# Replacements in a minibinder against a betaproteobacterial transcriptional regulator

The target was a transcriptional regulator from Betaproteobacteria.

Target sequence: MNIKAKAKKATKDLSPQAMEEVFARVAEYFNVLSEPSRLRIMYAVCSGEKSVSEVIELCGSSQANVSRHLTALHKAGILLRRKEGTTVFYSIADNATVEMCQTVCAKIAESLH

Starting binder sequence: EITLEEIMEMFEEFIELYEKYGPKAEEVKELRDKLIDNMYKLFVEYADDEEMDFFDEVMEAIFGLDDGSEEALEKAKELFAKYVEKMEELMAQ

Backbone model:
């Protein structure tokens, strides 16, 4: 089932008011992604589960700022959080979002050659 | 090594600096980041995974001070008081 068919199936029989809520939530979702620091963090996590310390090291930012962005991505449903002892890990929950972002990154990277 | 008492003292220092210089001063931002880092380090020693949502809420309130409003200040103080209460509960278990 392709993306177009999945979208039609998911929105079938929704009221106009429900569709307006869908559009509002979609706009909010893209707003979450419109921050370069969050995209950098997603890029760091897309290769596999990472601890907060590993993300800080890869992104070169303060722990507080990395945590703020990880929280935003987790609340948006893009990342999963898992705690093991005193270590907090993040991984990709929403592969569709990651694939979309990787596709856009590849297109832009190609244009810089 | 960081204690809850030390974090409470650091919060008071942070609020004093914030009120004196505002949220955009570098020394205020540096102390905010240190405060959040220490709060996080102590919290993860005792908290379970579900309780991390509460920590995120507290952290967001402290970052919310960047807008400089009195409402944001009262919210940050309220959420920090809840963080202290939560830590006291967790540490007593």
């Amino acid at each position: 089932m392709n993306i177009k068919a999945k979208a039609k199936k998911a929105t079938k029989d929704l009221s106009p008011q429900a569709m307006e809520e869908v559009f509002a939530r979609v706009a909010e979702y893209f707003n979450v992604l419109s921050e370069p620091s969050r995209l950098r963090i997603m890029y760091a996590v897309c290769s596999g589960e990472k601890s907060v310390s590993e993300v800080i090291e890869l992104c070169g930012s303060s722990q507080a700022n990395v945590s703020r962005h990880l929280t935003a991505l987790h609340k948006a449903g893009i990342l999963l959080r898992r705690k093991e002892g005193t270590t907090v890990f993040y991984s990709i929950a929403d592969n569709a979002t990651v694939e979309m972002c990787q596709t856009v990154c590849a297109k832009i990277a190609e244009s810089l050659h | 090594e960081i204690t809850l008492e030390e974090i409470m003292e650091m919060f008071e220092e942070f609020i004093e600096l914030y009120e004196k210089y505002g949220p955009k001063a570098e020394e205020v931002k540096e102390l905010r980041d240190k405060l959040i880092d220490n709060m996080y380090k102590l919290f993860v020693e005792y908290a379970d995974d579900e309780e991390m949502d509460f920590f995120d809420e507290v952290m967001e309130a402290i970052f919310g001070l960047d807008d400089g409003s009195e409402e944001a200040l009262e919210k940050a103080k309220e959420l920090f008081a809840k963080y202290v209460e939560k830590m006291e509960e967790l540490m007593a278990q």

All structures and outcomes were computed, not measured in the laboratory.

## Step 1: E45D/A47L

E45D/A47L came out far behind its parent, the starting design, in the prediction. Binder E45, in helix 2, had only grazed target T86, while loop residue A47 had hydrogen-bonded through its backbone to target K83. The variant could not be placed reliably. A bulky leucine may have disturbed the loop, but neither replacement was tested alone.

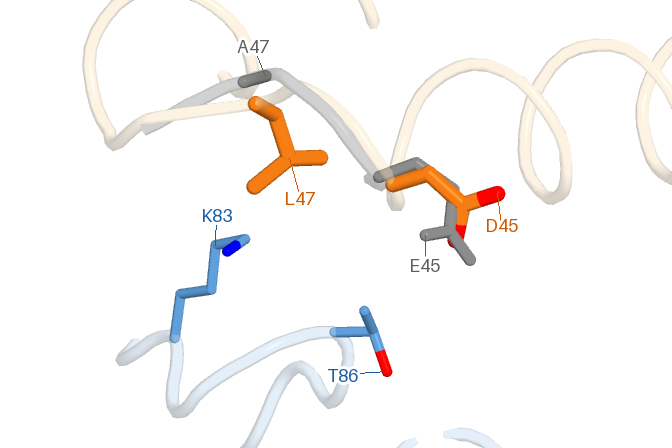
E45D/A47L near target K83 and T86, with old side chains gray, new ones orange and target residues blue. These views use one predicted model apiece and draw its polar contacts as dashes; the text goes by what most predictions agree on, which may be fewer bonds.

## Step 2: E45Q/M59Y

The predicted effect of E45Q/M59Y was negative. In helix 3, binder M59 had lain against target S67, R68 and T71; tyrosine lost R68, while position 45 remained peripheral. Binder I36 and Y40 also lost their packing, and D49 a backbone hydrogen bond, suggesting that the rigid ring shifted the binder where flexible methionine had fitted.

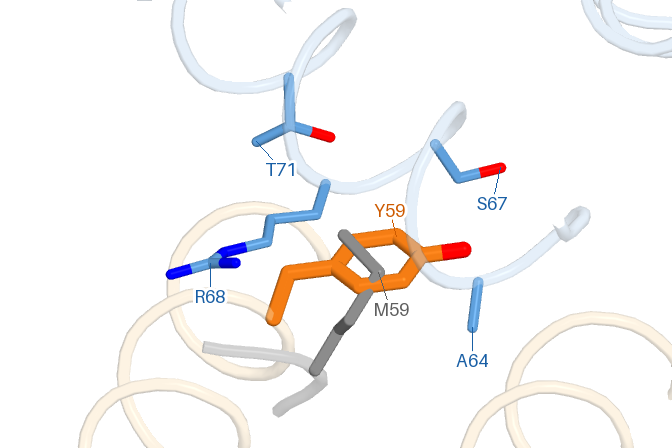
M59Y with target A64, S67, R68 and T71.

## Step 3: V44A/D53T

V44A/D53T was predicted to be strongly deleterious. Alanine at position 44 in helix 2 kept the backbone hydrogen bond to target K83 but lost valine's packing against K83 and T86. In helix 3, D53T exchanged a salt bridge with target R81 for a hydrogen bond, and binder D49 and M52 also lost contacts with that arginine. Either replacement could have been responsible.

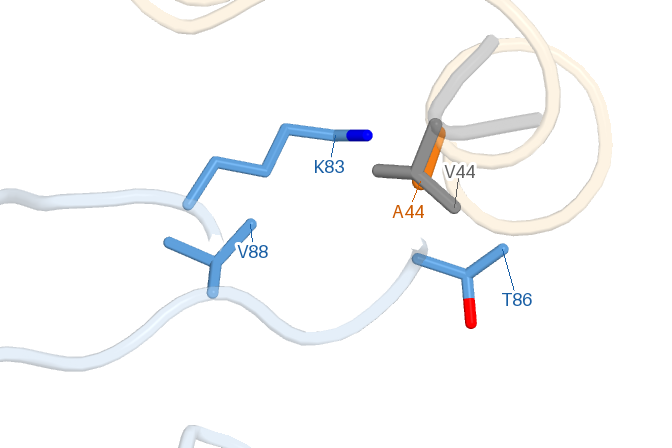
V44A with target K83, T86 and V88.

## Step 4: E60K/F63L

E60K/F63L was expected to be a much weaker binder, and no dependable pose emerged. In the parent's helix 3, E60 had formed a salt bridge with target K75, and F63 had rested against target A64 and R68. Lysine probably introduced charge repulsion, while leucine offered less packing surface than the ring.

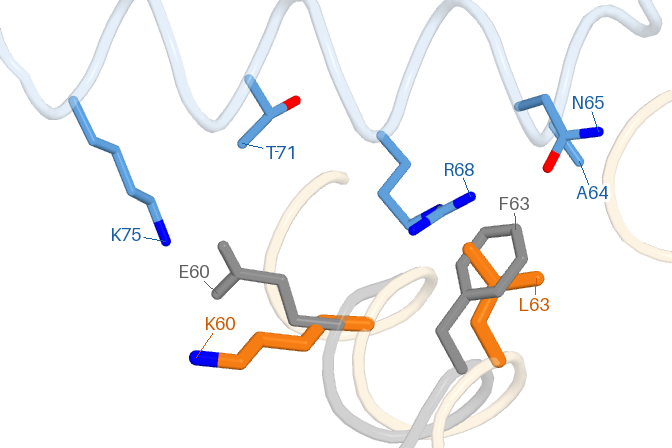
E60K/F63L with target A64, N65, R68, T71 and K75.

## Step 5: D33G/F63K

The prediction put D33G/F63K far behind the parent, with an uncertain binding position. Both original residues had touched target A64. Glycine removed a side chain and may have destabilized helix 2, while lysine brought a positive charge toward target R68.

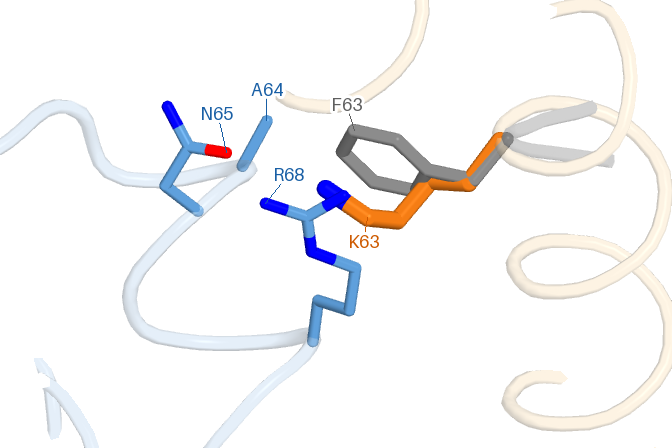
F63K laid onto the parent's pose, with target A64, N65 and R68.

## Step 6: D33N/D48H

D33N/D48H was predicted to be roughly neutral, so the starting design remained the parent. Binder N33 still packed against target A64, suggesting that this contact needed no charge, and loop position 48 still only brushed target K83. Binder D49 lost its salt bridge and backbone hydrogen bond to target R81 without an evident net cost.

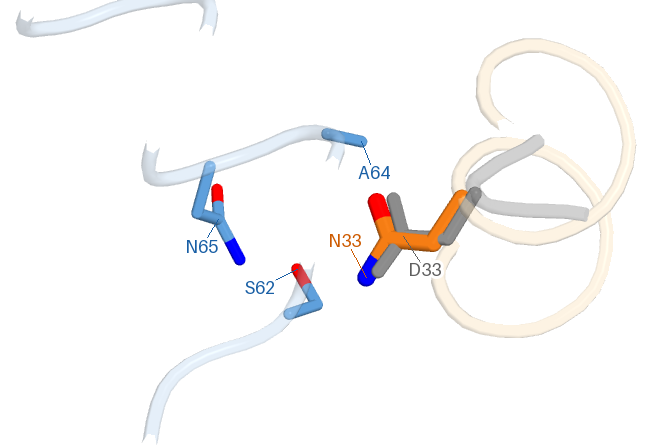
D33N with target S62, A64 and N65.

## Step 7: D48N/D49N

D48N/D49N came out ahead in the prediction and became the parent. At the start of helix 3, binder N49 traded aspartate's salt bridge with target R81 for a hydrogen bond, kept the other contacts, and added a hydrogen bond to the backbone of target K83. Asparagine's amide can donate hydrogen bonds as well as accept them, which plausibly suited this target strand. Position 48 stayed marginal, although its contribution was not separated.

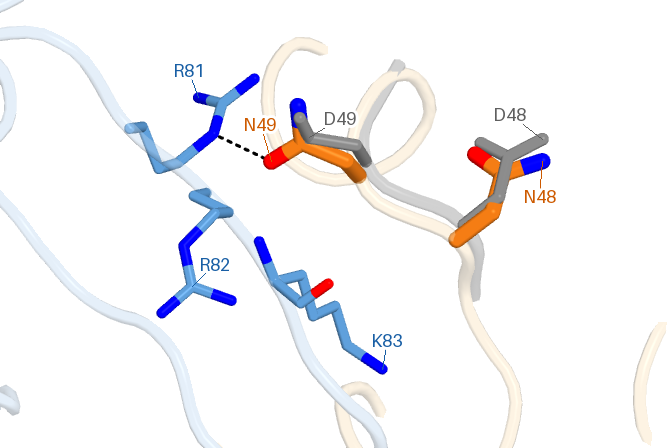
D48N/D49N with target R81, R82 and K83.

## Step 8: K24D/D66E

K24D/D66E was predicted to be beneficial and was carried forward. Binder D66, in helix 3, had scarcely reached target R68, whereas glutamate, one methylene longer, formed a salt bridge with it. Binder N49 also gained packing against target R81. Loop position 24 had no persistent target contact in either form, making the new bridge the likelier, though unproven, explanation.

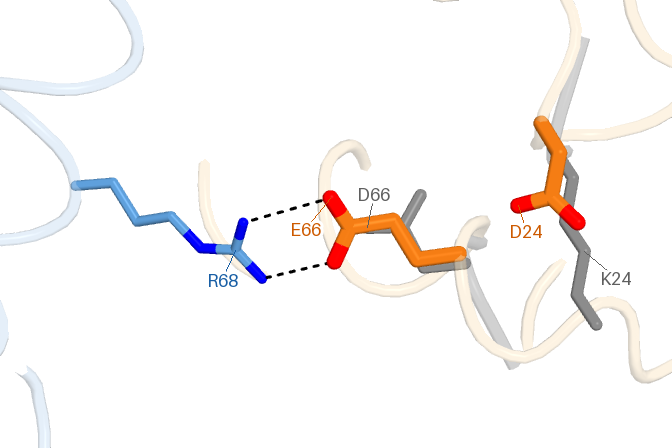
K24D/D66E with target R68.

## Step 9: K41R/D56E

K41R/D56E finished about level with the parent in the prediction and was not retained. At position 56 in helix 3, glutamate preserved packing against target T71 and the salt bridge with target R81, but hydrogen-bonded to target Y90 instead of T71, apparently an even trade. K41R, in helix 2, lost only a glancing contact with target Q63.

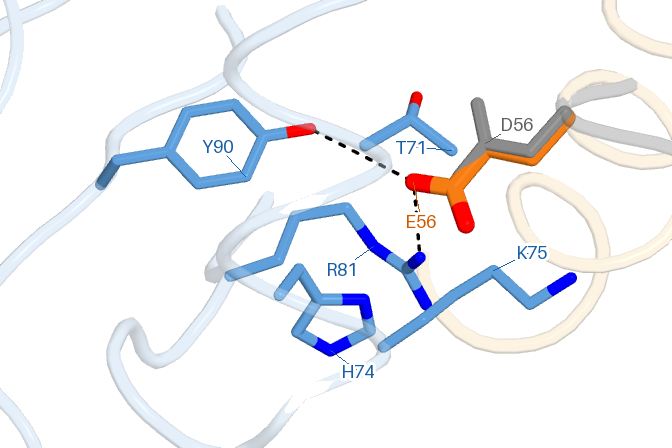
D56E with target T71, H74, K75, R81 and Y90.

## Step 10: N49H/F63M

N49H/F63M had a large negative predicted effect. Histidine still lay against target R81 but made none of asparagine's hydrogen bonds to R81 and K83. Methionine kept contact with target R68 but lost A64. Two separate parts of the interface thus lost contacts together.

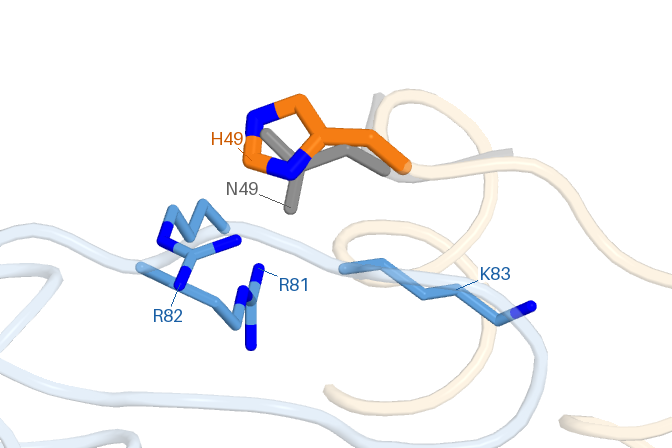
N49H with target R81, R82 and K83.

## Step 11: N49D/G68D

A weaker binder was expected from N49D/G68D. Restoring aspartate recovered the salt bridge with target R81 but gave up hydrogen bonds to the backbone of target R81 and K83. Binder loop position 68 made no lasting target contact before or after. Together with step 7, this suggested that backbone hydrogen bonding was worth more than charge pairing at position 49.

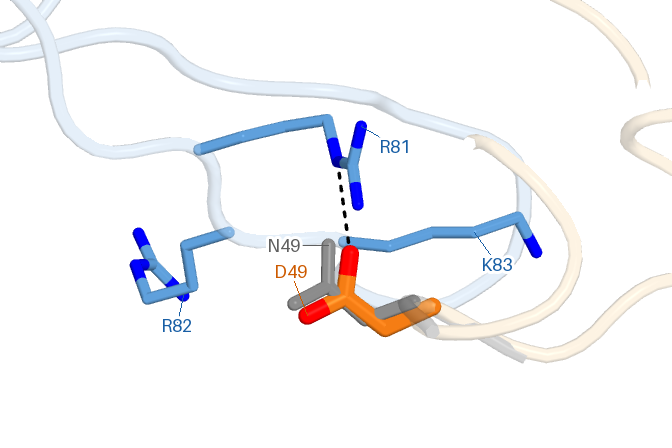
N49D with target R81, R82 and K83.

## Step 12: N49D/M52E

N49D/M52E fell far behind in the prediction and yielded no trustworthy pose. In helix 3, binder M52 had packed against target R81 and K83, whose long side chains offer nonpolar surface as well as charge. Since the N49D variant in step 11 had suffered less, the loss of methionine's hydrophobic packing probably added to the damage, despite glutamate's complementary charge.

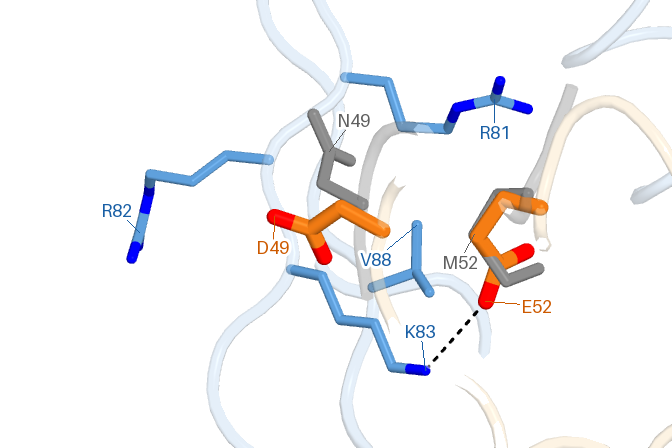
N49D/M52E with target R81, R82, K83 and V88.

## Step 13: E45K/F63H

The predicted effect of E45K/F63H was strongly negative. Position 45 still just grazed target T86 despite its reversed charge. Histidine retained contact with target R68 but not A64, and binder N49 lost packing against target R81. The smaller, more polar ring appeared to be a poor substitute for phenylalanine.

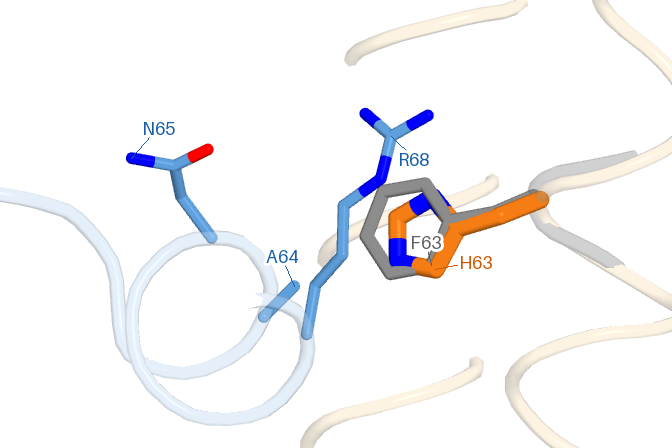
F63H with target A64, N65 and R68.

## Step 14: N49W/D56S

N49W/D56S was predicted to be highly deleterious, and the complex could not be modelled with confidence. Tryptophan was probably too bulky to reproduce asparagine's hydrogen bonds along the target strand. Serine, short and neutral, could not replace the salt bridge between binder D56 and target R81.

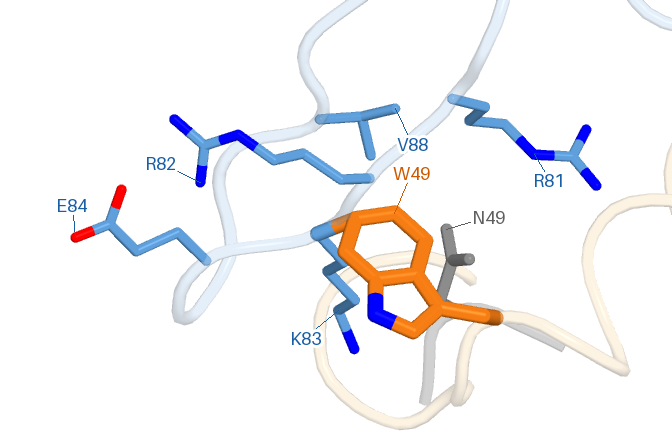
N49W with target R81, R82, K83, E84 and V88.

## Step 15: K41R/F63A

With K41R/F63A, the design was expected to be a far weaker binder. Alanine touched target R68 but no longer A64, and binder R41 again had no stable target contact. Because K41R had been tolerated in step 9, removal of the phenyl ring was the probable cause.

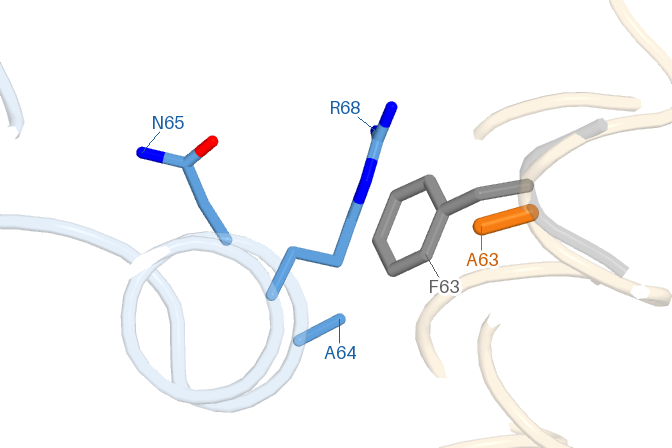
F63A with target A64, N65 and R68.

## Step 16: A47M/E50N

A47M/E50N came out far behind in the prediction. Methionine added packing against target K83, but binder V44 lost its packing and backbone hydrogen bond to that lysine, and binder N49 lost a backbone hydrogen bond to target R81. E50N, in helix 3, removed only a faint contact with R81. As suspected in step 1, a larger residue at position 47 may have displaced its neighbors.

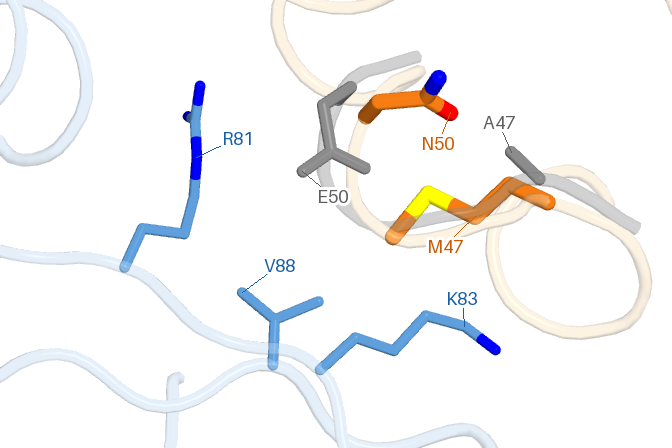
A47M/E50N with target R81, K83 and V88.

## Step 17: M10I/F55Y

M10I/F55Y had a positive predicted effect and was kept. Neither position 10 in helix 1 nor position 55 in helix 3 consistently touched the target, before or after, so their contacts did not explain the gain.

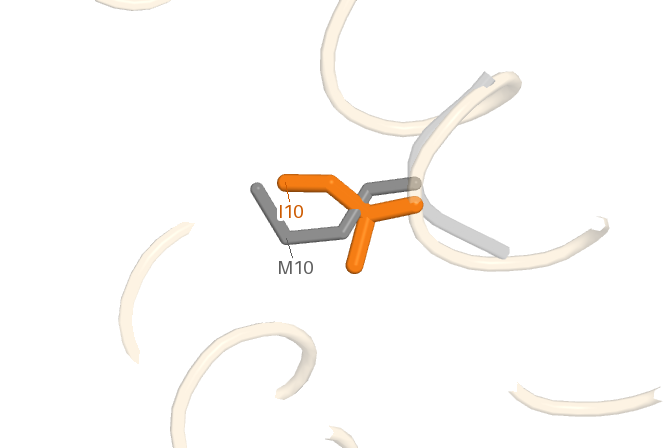
M10I, with no target residue near enough to be drawn.

## The resulting design and the target's preferences

The best design carried M10I/K24D/D48N/D49N/F55Y/D66E, from steps 7, 8 and 17. It came out far ahead of the starting design in the prediction, with a confidently modelled interface.

Final binder sequence: EITLEEIMEIFEEFIELYEKYGPDAEEVKELRDKLIDNMYKLFVEYANNEEMDFYDEVMEAIFGLEDGSEEALEKAKELFAKYVEKMEELMAQ

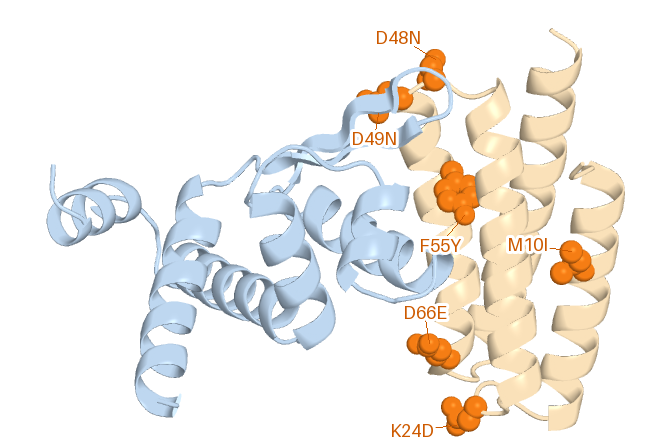
The final complex, with the target pale blue, the binder pale orange and side chains that differ from the start as orange spheres.

Along the target strand bearing R81 and K83, the predictions favored a binder with a hydrogen-bonding asparagine at 49, hydrophobic side chains at V44 and M52, and a small alanine at 47. Against the target helix spanning Q63 to K75, they favored phenylalanine at binder position 63, reaching both A64 and R68, and flexible methionine at 59, with binder D33, I36 and Y40 supplying further packing. Acidic binder residues met the target's positive charges: D53 and D56 paired with R81, E60 with K75, and E66 with R68.

The predictions disfavored variants with bulk at binder position 47, rings at 49 or 59, a smaller residue at 44, a charge at 52, loss of the acid at 53, 56 or 60, or any tested substitute for F63. Because replacements came in pairs, these preferences for individual positions remained inferences.